# Side-chain swaps in a minibinder against RelE

The target is the addiction module toxin RelE from Eggerthellaceae.

Target sequence: MSAGNQRFKVRFFNAAAARDYQSLDGSMKKLVDVGLAKLRVRADEIGKPLGGSLASCKELKYRNAGIRVVFRIVDDVVEILEVVEIVAIGRRDKGEVFSKAERRLERGED

Starting binder sequence: MEKHVAEFRRIMIYYASQPGITFGQAHEIAGKVLLRDYEASLGREMTEDEKDEAEDRAYEVQVEVVDAWYDSQ

The predicted pose of the binder on its target:
Amino acid sequence: MSAGNQRFKVRFFNAAAARDYQSLDGSMKKLVDVGLAKLRVRADEIGKPLGGSLASCKELKYRNAGIRVVFRIVDDVVEILEVVEIVAIGRRDKGEVFSKAERRLERGED
Amino acid sequence: MEKHVAEFRRIMIYYASQPGITFGQAHEIAGKVLLRDYEASLGREMTEDEKDEAEDRAYEVQVEVVDAWYDSQ
């Protein structure tokens, strides 16, 4: 089991990602805060890998709360690319979430 | 679906406790069993939505298993 001292710095990728987080109500912010704390310790061991243009990213999904957090790891830094509420109508709208993360990566990687 | 997710958890915990097995490797093993057995129980091929749901449930359990490991340290 990989249990080395892997402590990560967690930051929002850009202002738009930070605004995603700030727009959540308090109970959702608390849930995301717990997730960010986990990423500080174990970002390399949790999260679902994404594909396509987001192949460098993973997601944490909180199904009961309908929240997902898209992130990537660069060296010892976890970058939060997107925090979104997953709407019931948009169960299939993973594409919309990916579109935001894709655009942020394109702008930021330049 | 629930009984296959419970089996995923059991298999993942078992393999993750083995020397030299990472959480990712344990997930790969348990995930193959989950998808195979769930599809068999349907008596037909899974839809993409069914596969996505099973994978989402697996990653939910992954986080729980990893959390429990850290809590036990």
């Amino acid at each position: 089991m990989s249990a080395g001292n892997q402590r990560f710095k967690v930051r929002f990728f850009n202002a738009a990602a930070a605004r995603d987080y700030q727009s959540l109500d308090g109970s959702m912010k608390k849930l995301v805060d717990v997730g960010l704390a986990k990423l500080r310790v174990r970002a390399d061991e949790i999260g679902k890998p994404l594909g396509g243009s987001l192949a460098s990213c993973k997601e944490l999904k909180y199904r009961n709360a309908g929240i997902r957090v898209v992130f990537r790891i660069v060296d010892d830094v976890v970058e939060i690319l997107e925090v979104v509420e997953i709407v019931a109508i948009g169960r299939r709208d993973k594409g919309e979430v990916f579109s935001k993360a894709e655009r942020r990566l394109e702008r930021g990687e330049d | 679906m629930e009984k296959h997710v419970a089996e995923f958890r059991r298999i993942m915990i078992y393999y993750a406790s083995q020397p030299g097995i990472t959480f990712g490797q344990a997930h790969e093993i348990a995930g193959k069993v989950l998808l195979r057995d769930y599809e068999a129980s349907l008596g037909r091929e899974m839809t993409e939505d069914e596969k996505d749901e099973a994978e989402d449930r697996a990653y939910e359990v992954q986080v729980e298993v990893v959390d429990a490991w850290y809590d036990s340290q």

Every structure and binding outcome described here is computed rather than measured.

## Candidate 1

If you make Gly20→Ile, Arg57→Ser and Glu60→Tyr in the starting binder, predicted binding stays about the same. Position 20, in a loop, has no steady target contact. On binder helix 3, Ser57 removes a positive charge beside target Arg63, while Tyr60 trades a salt bridge with that arginine for packing against target Lys61, Tyr62 and Arg63. Binder Glu64 also replaces Glu53 as a partner for the arginine. Gains and losses plausibly cancel, and the starting design remains the parent, the best design so far.

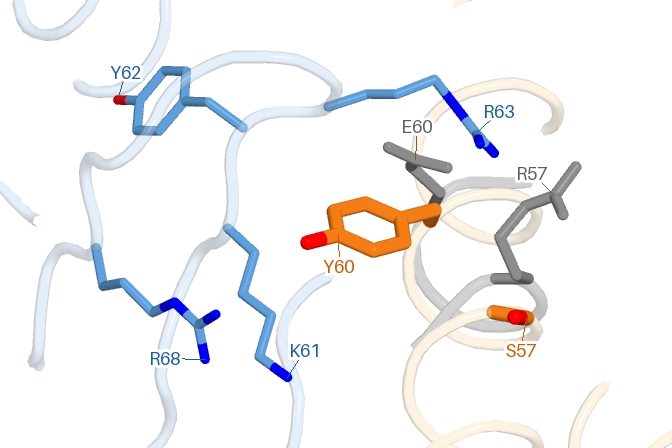
Glu60→Tyr and Arg57→Ser, with old side chains in gray, new ones in orange, and target Lys61, Tyr62, Arg63 and Arg68 in blue. The close-ups each come from a single predicted structure, whose polar contacts are dashed; some don't hold up in repeat predictions, and the text doesn't count them.

## Candidate 2

After Glu53→Gln, Glu55→Gln and Gln62→Tyr, predicted affinity is greatly reduced. In the parent, Glu53 pairs with target Arg63, Glu55 grazes target Lys48, and Gln62 hydrogen-bonds to the backbone of target Gly47. The candidate cannot be placed reliably, so its contacts are unknown. Removing negative charge near basic residues may hurt, as may putting a bulky ring beside the target's loop.

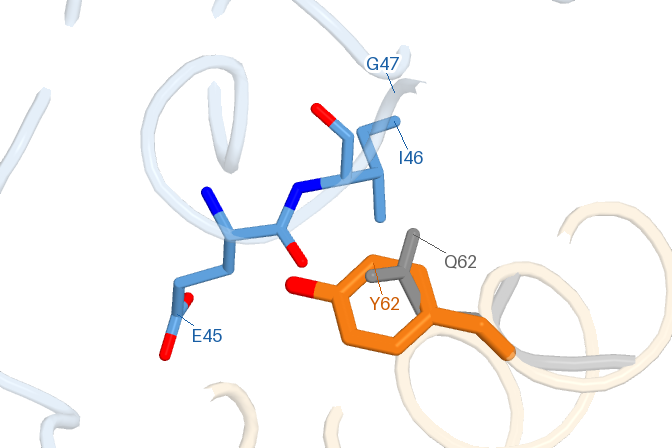
Gln62→Tyr, overlaid on the parent's pose beside target Glu45, Ile46 and Gly47.

## Candidate 3

The set Ser17→Asp, Tyr59→Trp and Gln62→Asn is predicted to underperform the parent by a wide margin. Ser17, on helix 1, has no lasting contact, whereas Tyr59 rests on the target loop at Gly47, Lys48 and Pro49, and Gln62 bonds to that loop's backbone. The swaps enlarge the ring, shorten the amide and add a charge, but with no dependable model of the complex, the cause stays open.

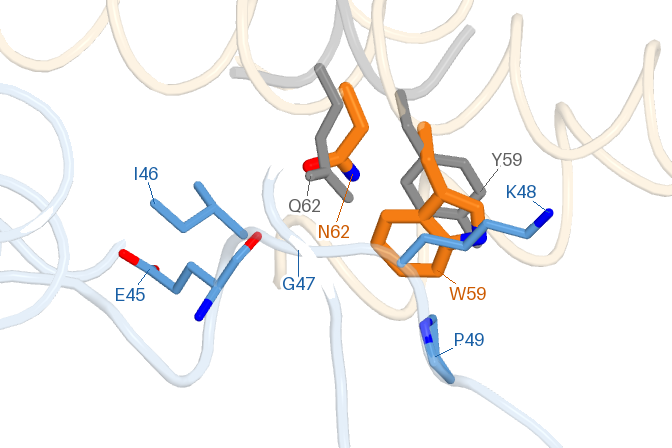
Tyr59→Trp and Gln62→Asn beside target residues Glu45 through Pro49.

## Candidate 4

Make Asp49→Leu, Tyr59→His and Tyr70→Glu, and modelled binding falls steeply. The parent's Asp49 only brushes target Arg92, but its Tyr70, late in helix 3, lies against target Val41, Arg42 and Glu45 and hydrogen-bonds to the last. No convincing bound arrangement emerges. Glutamate would remove that aromatic surface and face a like charge, while histidine would offer the target loop a smaller ring.

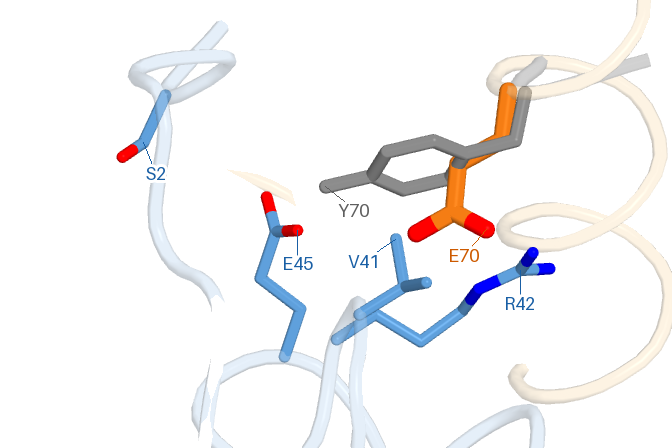
Tyr70→Glu, overlaid on the parent's pose near target Val41, Arg42 and Glu45.

## Candidate 5

Computed affinity after Glu60→Asp, Gln62→Tyr and Tyr70→Asp is much lower. The swaps shorten the acid that pairs with target Arg63, replace the amide bonded to target Gly47, and put an acid where the parent meets target Glu45. The new geometry is uncertain. Tyr62 and an acidic residue 70 both recur from earlier losses, making them suspects, though neither is isolated.

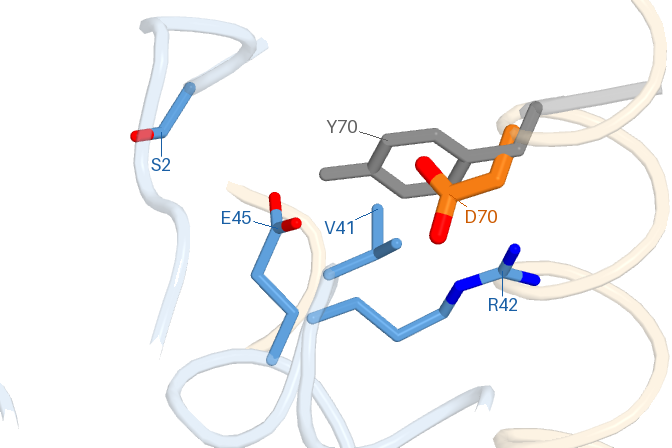
Tyr70→Asp, superimposed on the parent's pose with target Val41, Arg42 and Glu45.

## Candidate 6

The combination Ile21→Met, Asp37→Asn and Gln62→His trails the parent in predicted binding. Binder positions 21, in a loop, and 37, on helix 2, have no steady target contact before or after. His62 moves the backbone hydrogen bond from target Gly47 to Glu45, and binder Asp49 gains a salt bridge with target Arg91. These contacts do not explain the decline.

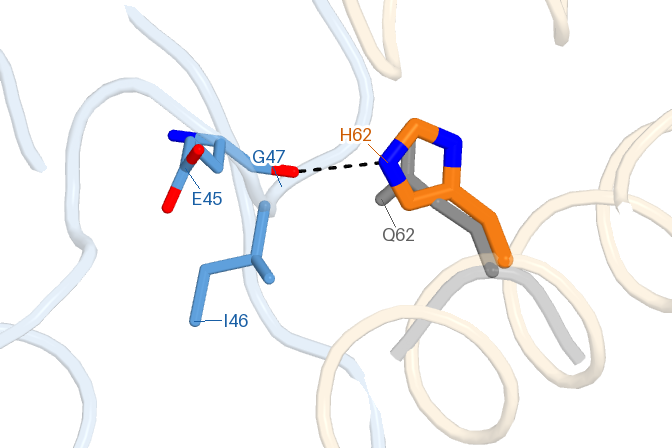
Gln62→His beside target Glu45, Ile46 and Gly47.

## Candidate 7

If you make Asp49→Ser, Asp52→Ser and Tyr59→Phe, expected binding drops sharply. In the parent, Asp49 skims target Arg92, and Asp52 skims target Lys48 and Lys94. Phenylalanine retains a ring for the target loop but lacks the hydroxyl. The candidate finds no reliable placement. Since charges attract at a distance, the lost acids may matter more than their light contacts suggest, although the hydroxyl could also contribute.

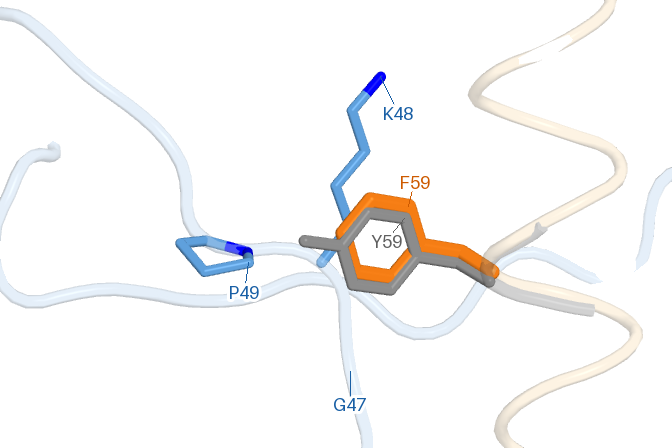
Tyr59→Phe with target Gly47, Lys48 and Pro49.

## Candidate 8

After Asp52→Gln, Asp56→Ala and Asp67→Glu, predicted affinity is far weaker. The parent's Asp56 forms salt bridges with target Lys48 and Lys61, and its Asp67 with target Lys38 and Arg42. Alanine cannot make such pairs, glutamine removes another charge, and glutamate changes the reach of residue 67. Poorer charge complementarity is a reasonable inference, though the bound structure is unresolved.

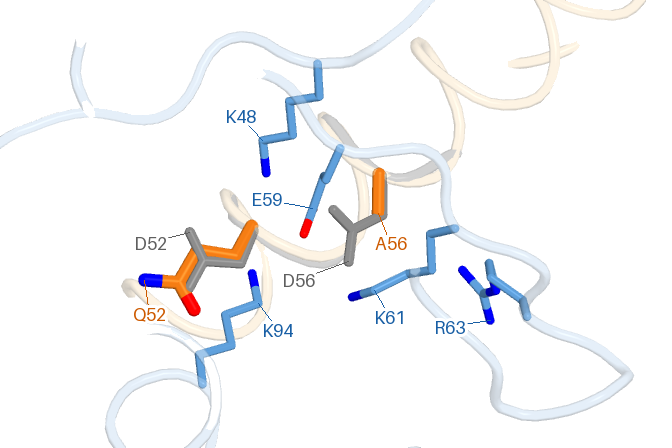
Asp56→Ala and Asp52→Gln, overlaid on the parent's pose near target Lys48, Glu59, Lys61, Arg63 and Lys94.

## Candidate 9

The set Tyr59→Trp, Gln62→Asn and Val63→Asp is predicted to outperform the parent by a wide margin. Trp59 covers target Gly47, Lys48 and Pro49 as tyrosine does, with a broader ring. Asn62 bonds to the backbone of target Glu45 instead of Gly47. Asp63 keeps valine's packing against target Ile46 and adds a hydrogen bond to the Gly47 backbone, whose NH group suits a carboxylate.

Candidate 3 shares the swaps at 59 and 62, so the difference lies in gaining Asp63, keeping Ser17, or both. The new backbone bond points toward Asp63. All three swaps pass into the new parent.

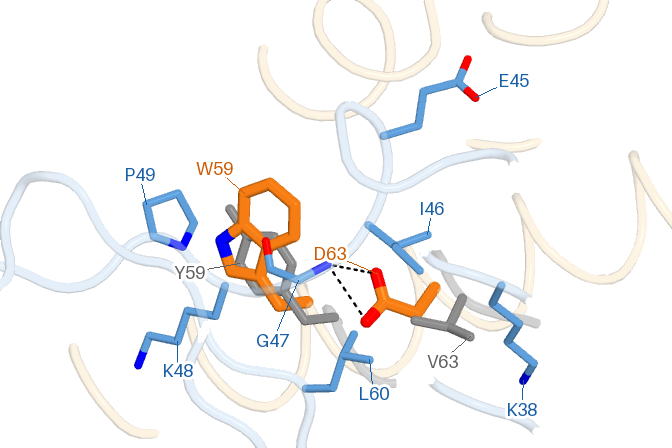
Tyr59→Trp and Val63→Asp with target Lys38, Glu45 through Pro49, and Leu60.

## Candidate 10

Make Phe23→Arg, Glu53→Asp and Asp63→Trp in this parent, and predicted binding goes down. On helix 2, Arg23 replaces packing against target Glu45 with a salt bridge, while Asp53 exchanges a glancing contact with target Arg63 for pairing with Lys94. Trp63 spreads across target Lys38, Ile46, Leu60 and Tyr62, but the bond to target Gly47 disappears, as does binder Asn62's bond to target Glu45. The added contacts apparently fail to make up for that hold on the loop backbone.

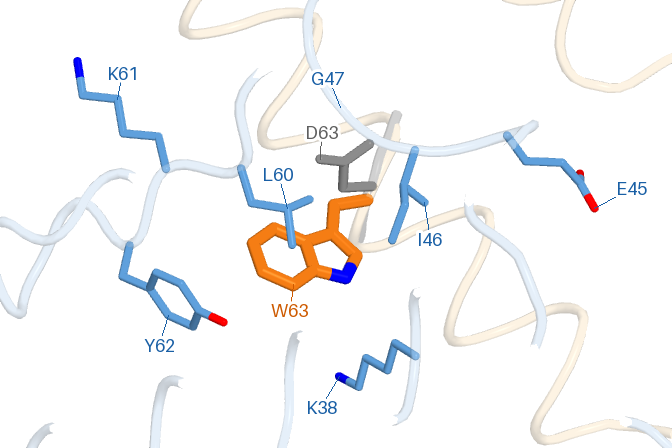
Asp63→Trp among target Lys38, Ile46, Gly47, Leu60 and Tyr62.

## Candidate 11

Modelled affinity after Glu60→Met, Asp63→Trp and Tyr70→Lys is greatly reduced. The binder gives up the acid paired with target Arg63, the carboxylate bonded to target Gly47, and the ring lying on target Val41, Arg42 and Glu45. No trustworthy complex results. Any of these losses could contribute, as could the shift toward positive charge against a basic surface.

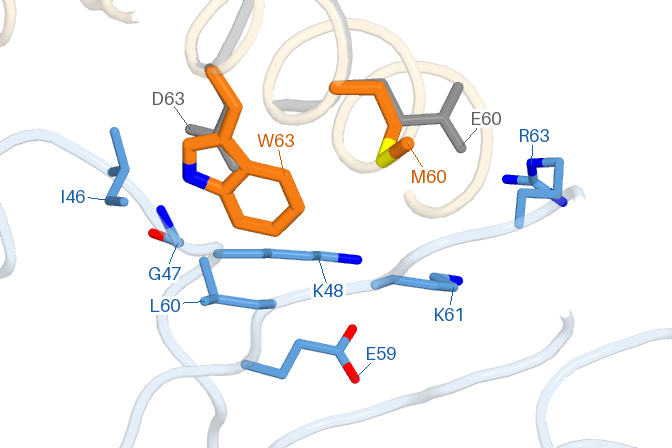
Asp63→Trp and Glu60→Met, superimposed on the parent's pose near target Ile46, Gly47, Lys61 and Arg63.

## Candidate 12

The combination His4→Asn, Glu60→Asp and Asn62→His surpasses the parent in predicted binding. Position 4, on helix 1, has no steady contact either way, and His62 preserves the bond to the target Glu45 backbone. The shorter Asp60 pairs with target Lys61 as well as Arg63, and binder Asp56 now also reaches that arginine. This richer charge network may explain the gain. Asp60 and His62 also occur in losing candidates, so their company evidently matters. All three swaps carry forward into the new parent.

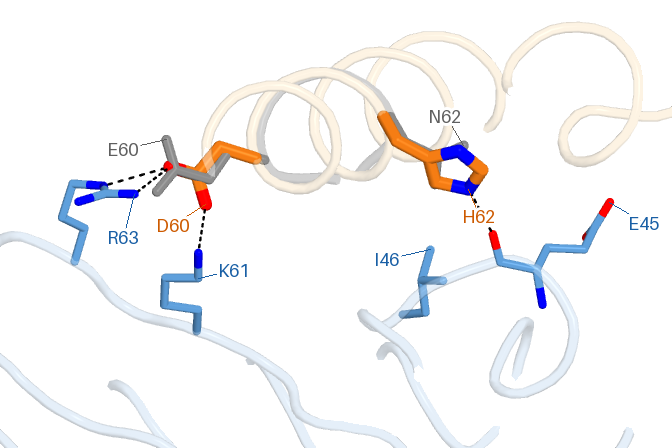
Glu60→Asp and Asn62→His with target Glu45, Ile46, Lys61 and Arg63.

## Candidate 13

If you make Asp52→Glu, Asp60→Asn and Val66→Asp, computed binding falls steeply. The parent's Asp52 pairs with target Lys94, its Asp60 with target Lys61 and Arg63, and its Val66 sits against target Ile46. The candidate's placement is uncertain, but Asn60 cannot form salt bridges, and Asp66 would bring a charge to a hydrophobic contact, perhaps without the backbone partner that Asp63 has.

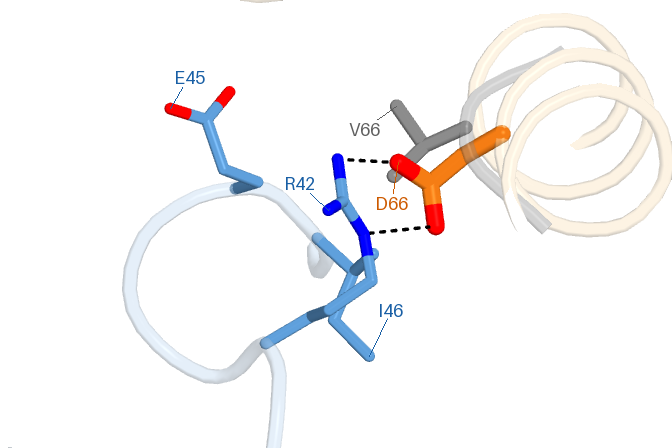
Val66→Asp beside target Arg42, Glu45 and Ile46.

## Candidate 14

After Asp60→Glu, Val66→Phe and Tyr70→Glu, expected affinity is much lower, and the new contacts cannot be assigned. Glu60 pairs with target Arg63 in earlier parents, so it seems unlikely to explain the whole loss. Phenylalanine may crowd target Ile46 where valine fits, and Glu70 again replaces a well-packed ring with an acid near target Glu45.

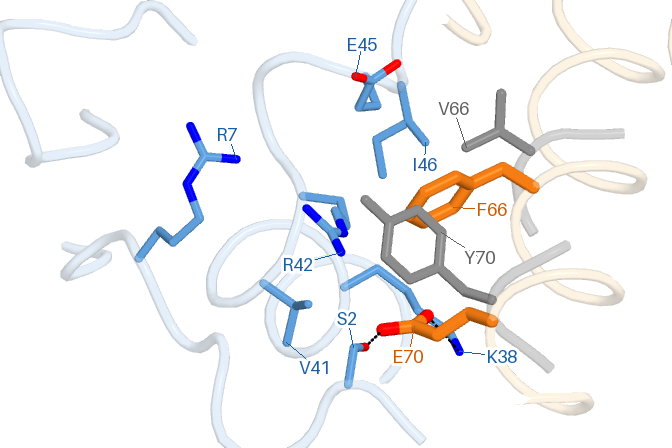
Tyr70→Glu and Val66→Phe with target Lys38, Val41, Arg42, Glu45 and Ile46.

## Candidate 15

The set Glu28→Lys, Trp59→Tyr and Asp63→Asn is predicted to underperform the parent. Position 28, on helix 2, makes no steady contact. Tyr59 still lies on target Gly47, Lys48 and Pro49, and Asn63 still touches target Ile46 and bonds to the Gly47 backbone. The unchanged contacts leave the loss unexplained, though a smaller ring, a neutral hydrogen-bond acceptor or a less negative binder could each contribute.

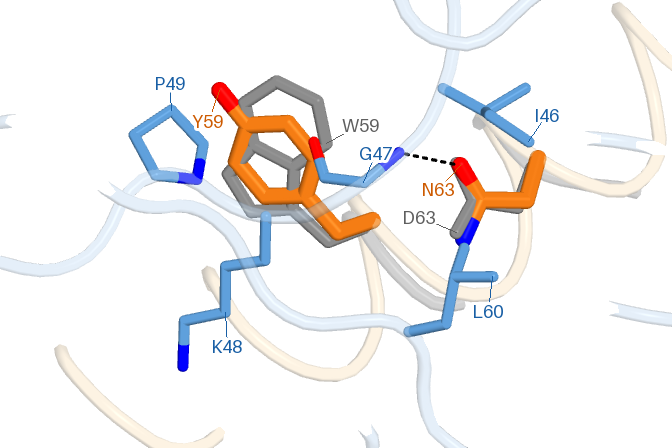
Trp59→Tyr and Asp63→Asn beside target Ile46 through Pro49 and Leu60.

## Candidate 16

Make Phe23→Arg, Asp49→Pro and Asp67→Val, and predicted binding drops sharply. Arg23 gains a salt bridge with target Glu45, but Pro49 loses the one with target Arg91. Val67 still touches target Lys38 yet cannot pair with it or with Arg42. Binder Asp52 also loses its bridge to target Lys94, and binder Tyr70 its packing on target Val41. Helix 3 appears to loosen at both ends.

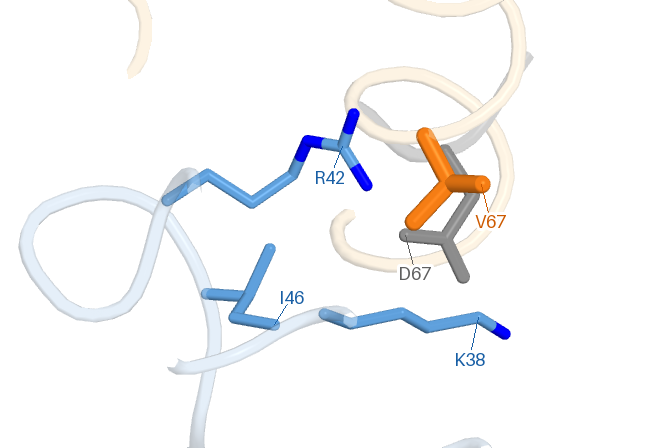
Asp67→Val with target Lys38, Arg42 and Ile46.

## Candidate 17

Computed affinity after Lys51→Tyr, Trp59→Tyr and Asp63→Glu is reduced. Position 51 has no lasting contact, and Tyr59 keeps tryptophan's partners. The longer Glu63 pairs with target Lys38, giving up target Ile46 and the Gly47 backbone. That may be a poor exchange, although the smaller ring at 59, shared with candidate 15, could also be responsible.

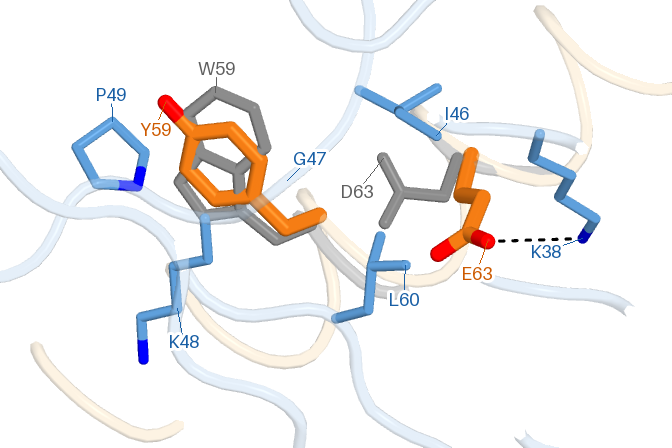
Trp59→Tyr and Asp63→Glu with target Lys38, Ile46 through Pro49, and Leu60.

## Candidate 18

The combination Asp49→Phe, Asp52→Ala and Tyr70→Lys falls short of the parent in modelled binding. The salt bridges to target Arg91 and Lys94 vanish, with Phe49 merely grazing the lysine. Lys70 touches target Arg42 and pairs with Glu45 but leaves Val41. Binder Asp71 gains a bridge to target Arg42, while binder Arg57 approaches the like-charged target Arg63. The new pairs seem insufficient to replace the lost acids and ring.

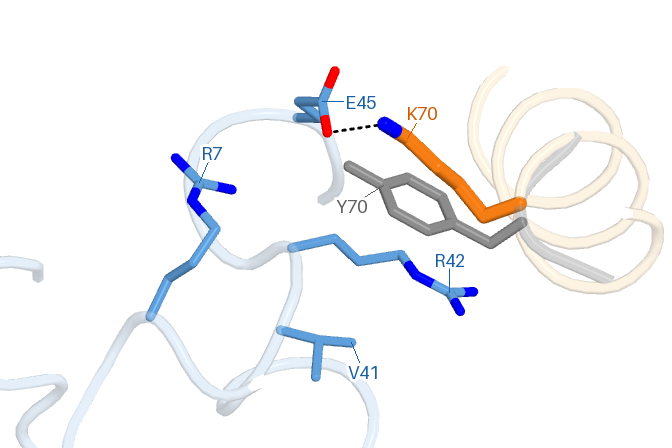
Tyr70→Lys beside target Arg7, Val41, Arg42 and Glu45.

## Candidate 19

If you make Asp49→Tyr, Asp63→Glu and Tyr70→Lys, predicted binding goes far down. Tyr49 loses target Arg91. Glu63 pairs with target Lys38 and retains Ile46, but lacks the bond to Gly47. Binder Lys70 and Asp71 again pair with target Glu45 and Arg42, respectively, while binder Phe23 comes away from that glutamate. Once more, added salt bridges apparently do not offset the contacts surrendered.

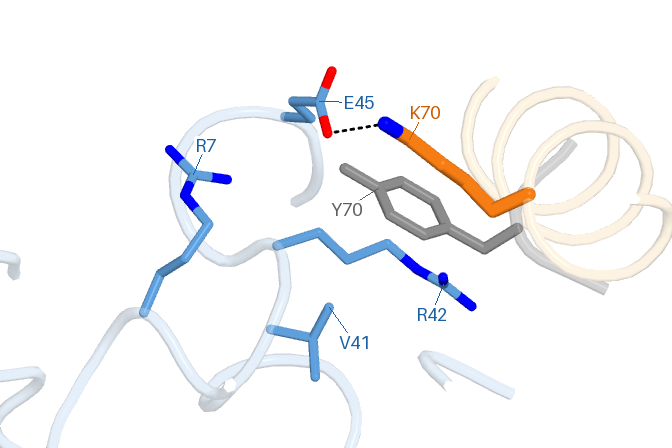
Tyr70→Lys with target Arg7, Val41, Arg42 and Glu45.

## The resulting design

Candidate 12 is the best overall and is predicted to bind far better than the start. It carries His4→Asn, Tyr59→Trp, Glu60→Asp, Gln62→His and Val63→Asp.

Final binder sequence: MEKNVAEFRRIMIYYASQPGITFGQAHEIAGKVLLRDYEASLGREMTEDEKDEAEDRAWDVHDEVVDAWYDSQ

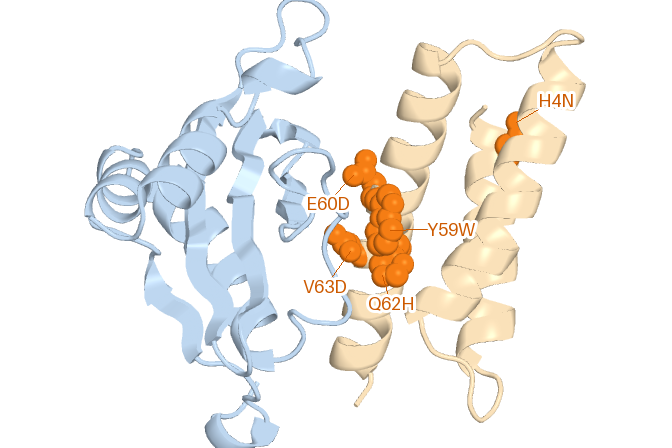
The whole final complex, with the target in pale blue, the binder in pale orange, and side chains that differ from the start as orange spheres.

## What RelE wants from a binder

The predictions favor an acidic face along binder helix 3, matched to the target's basic residues: Asp49 for target Arg91, Asp52 for target Lys94, Asp56 and Asp60 for the target's Lys48, Lys61 and Arg63 cluster, and Asp67 for target Lys38 and Arg42.

They also favor a close fit to the target loop from Glu45 to Pro49. On the binder, this means a broad aromatic such as tryptophan at 59, a hydrogen-bonding histidine or asparagine at 62, aspartate at 63 to meet the loop backbone, and a compact hydrophobe such as valine at 66. Binder Tyr70 and Phe23 add aromatic packing around target Glu45.

The predictions disfavor candidates that strip acids from this face, put a charge at 66 or 70, place tyrosine at 62, or trade the backbone bond at 63 for bulk or a longer acid. Because the swaps come in groups, these preferences are inferences about residues working together.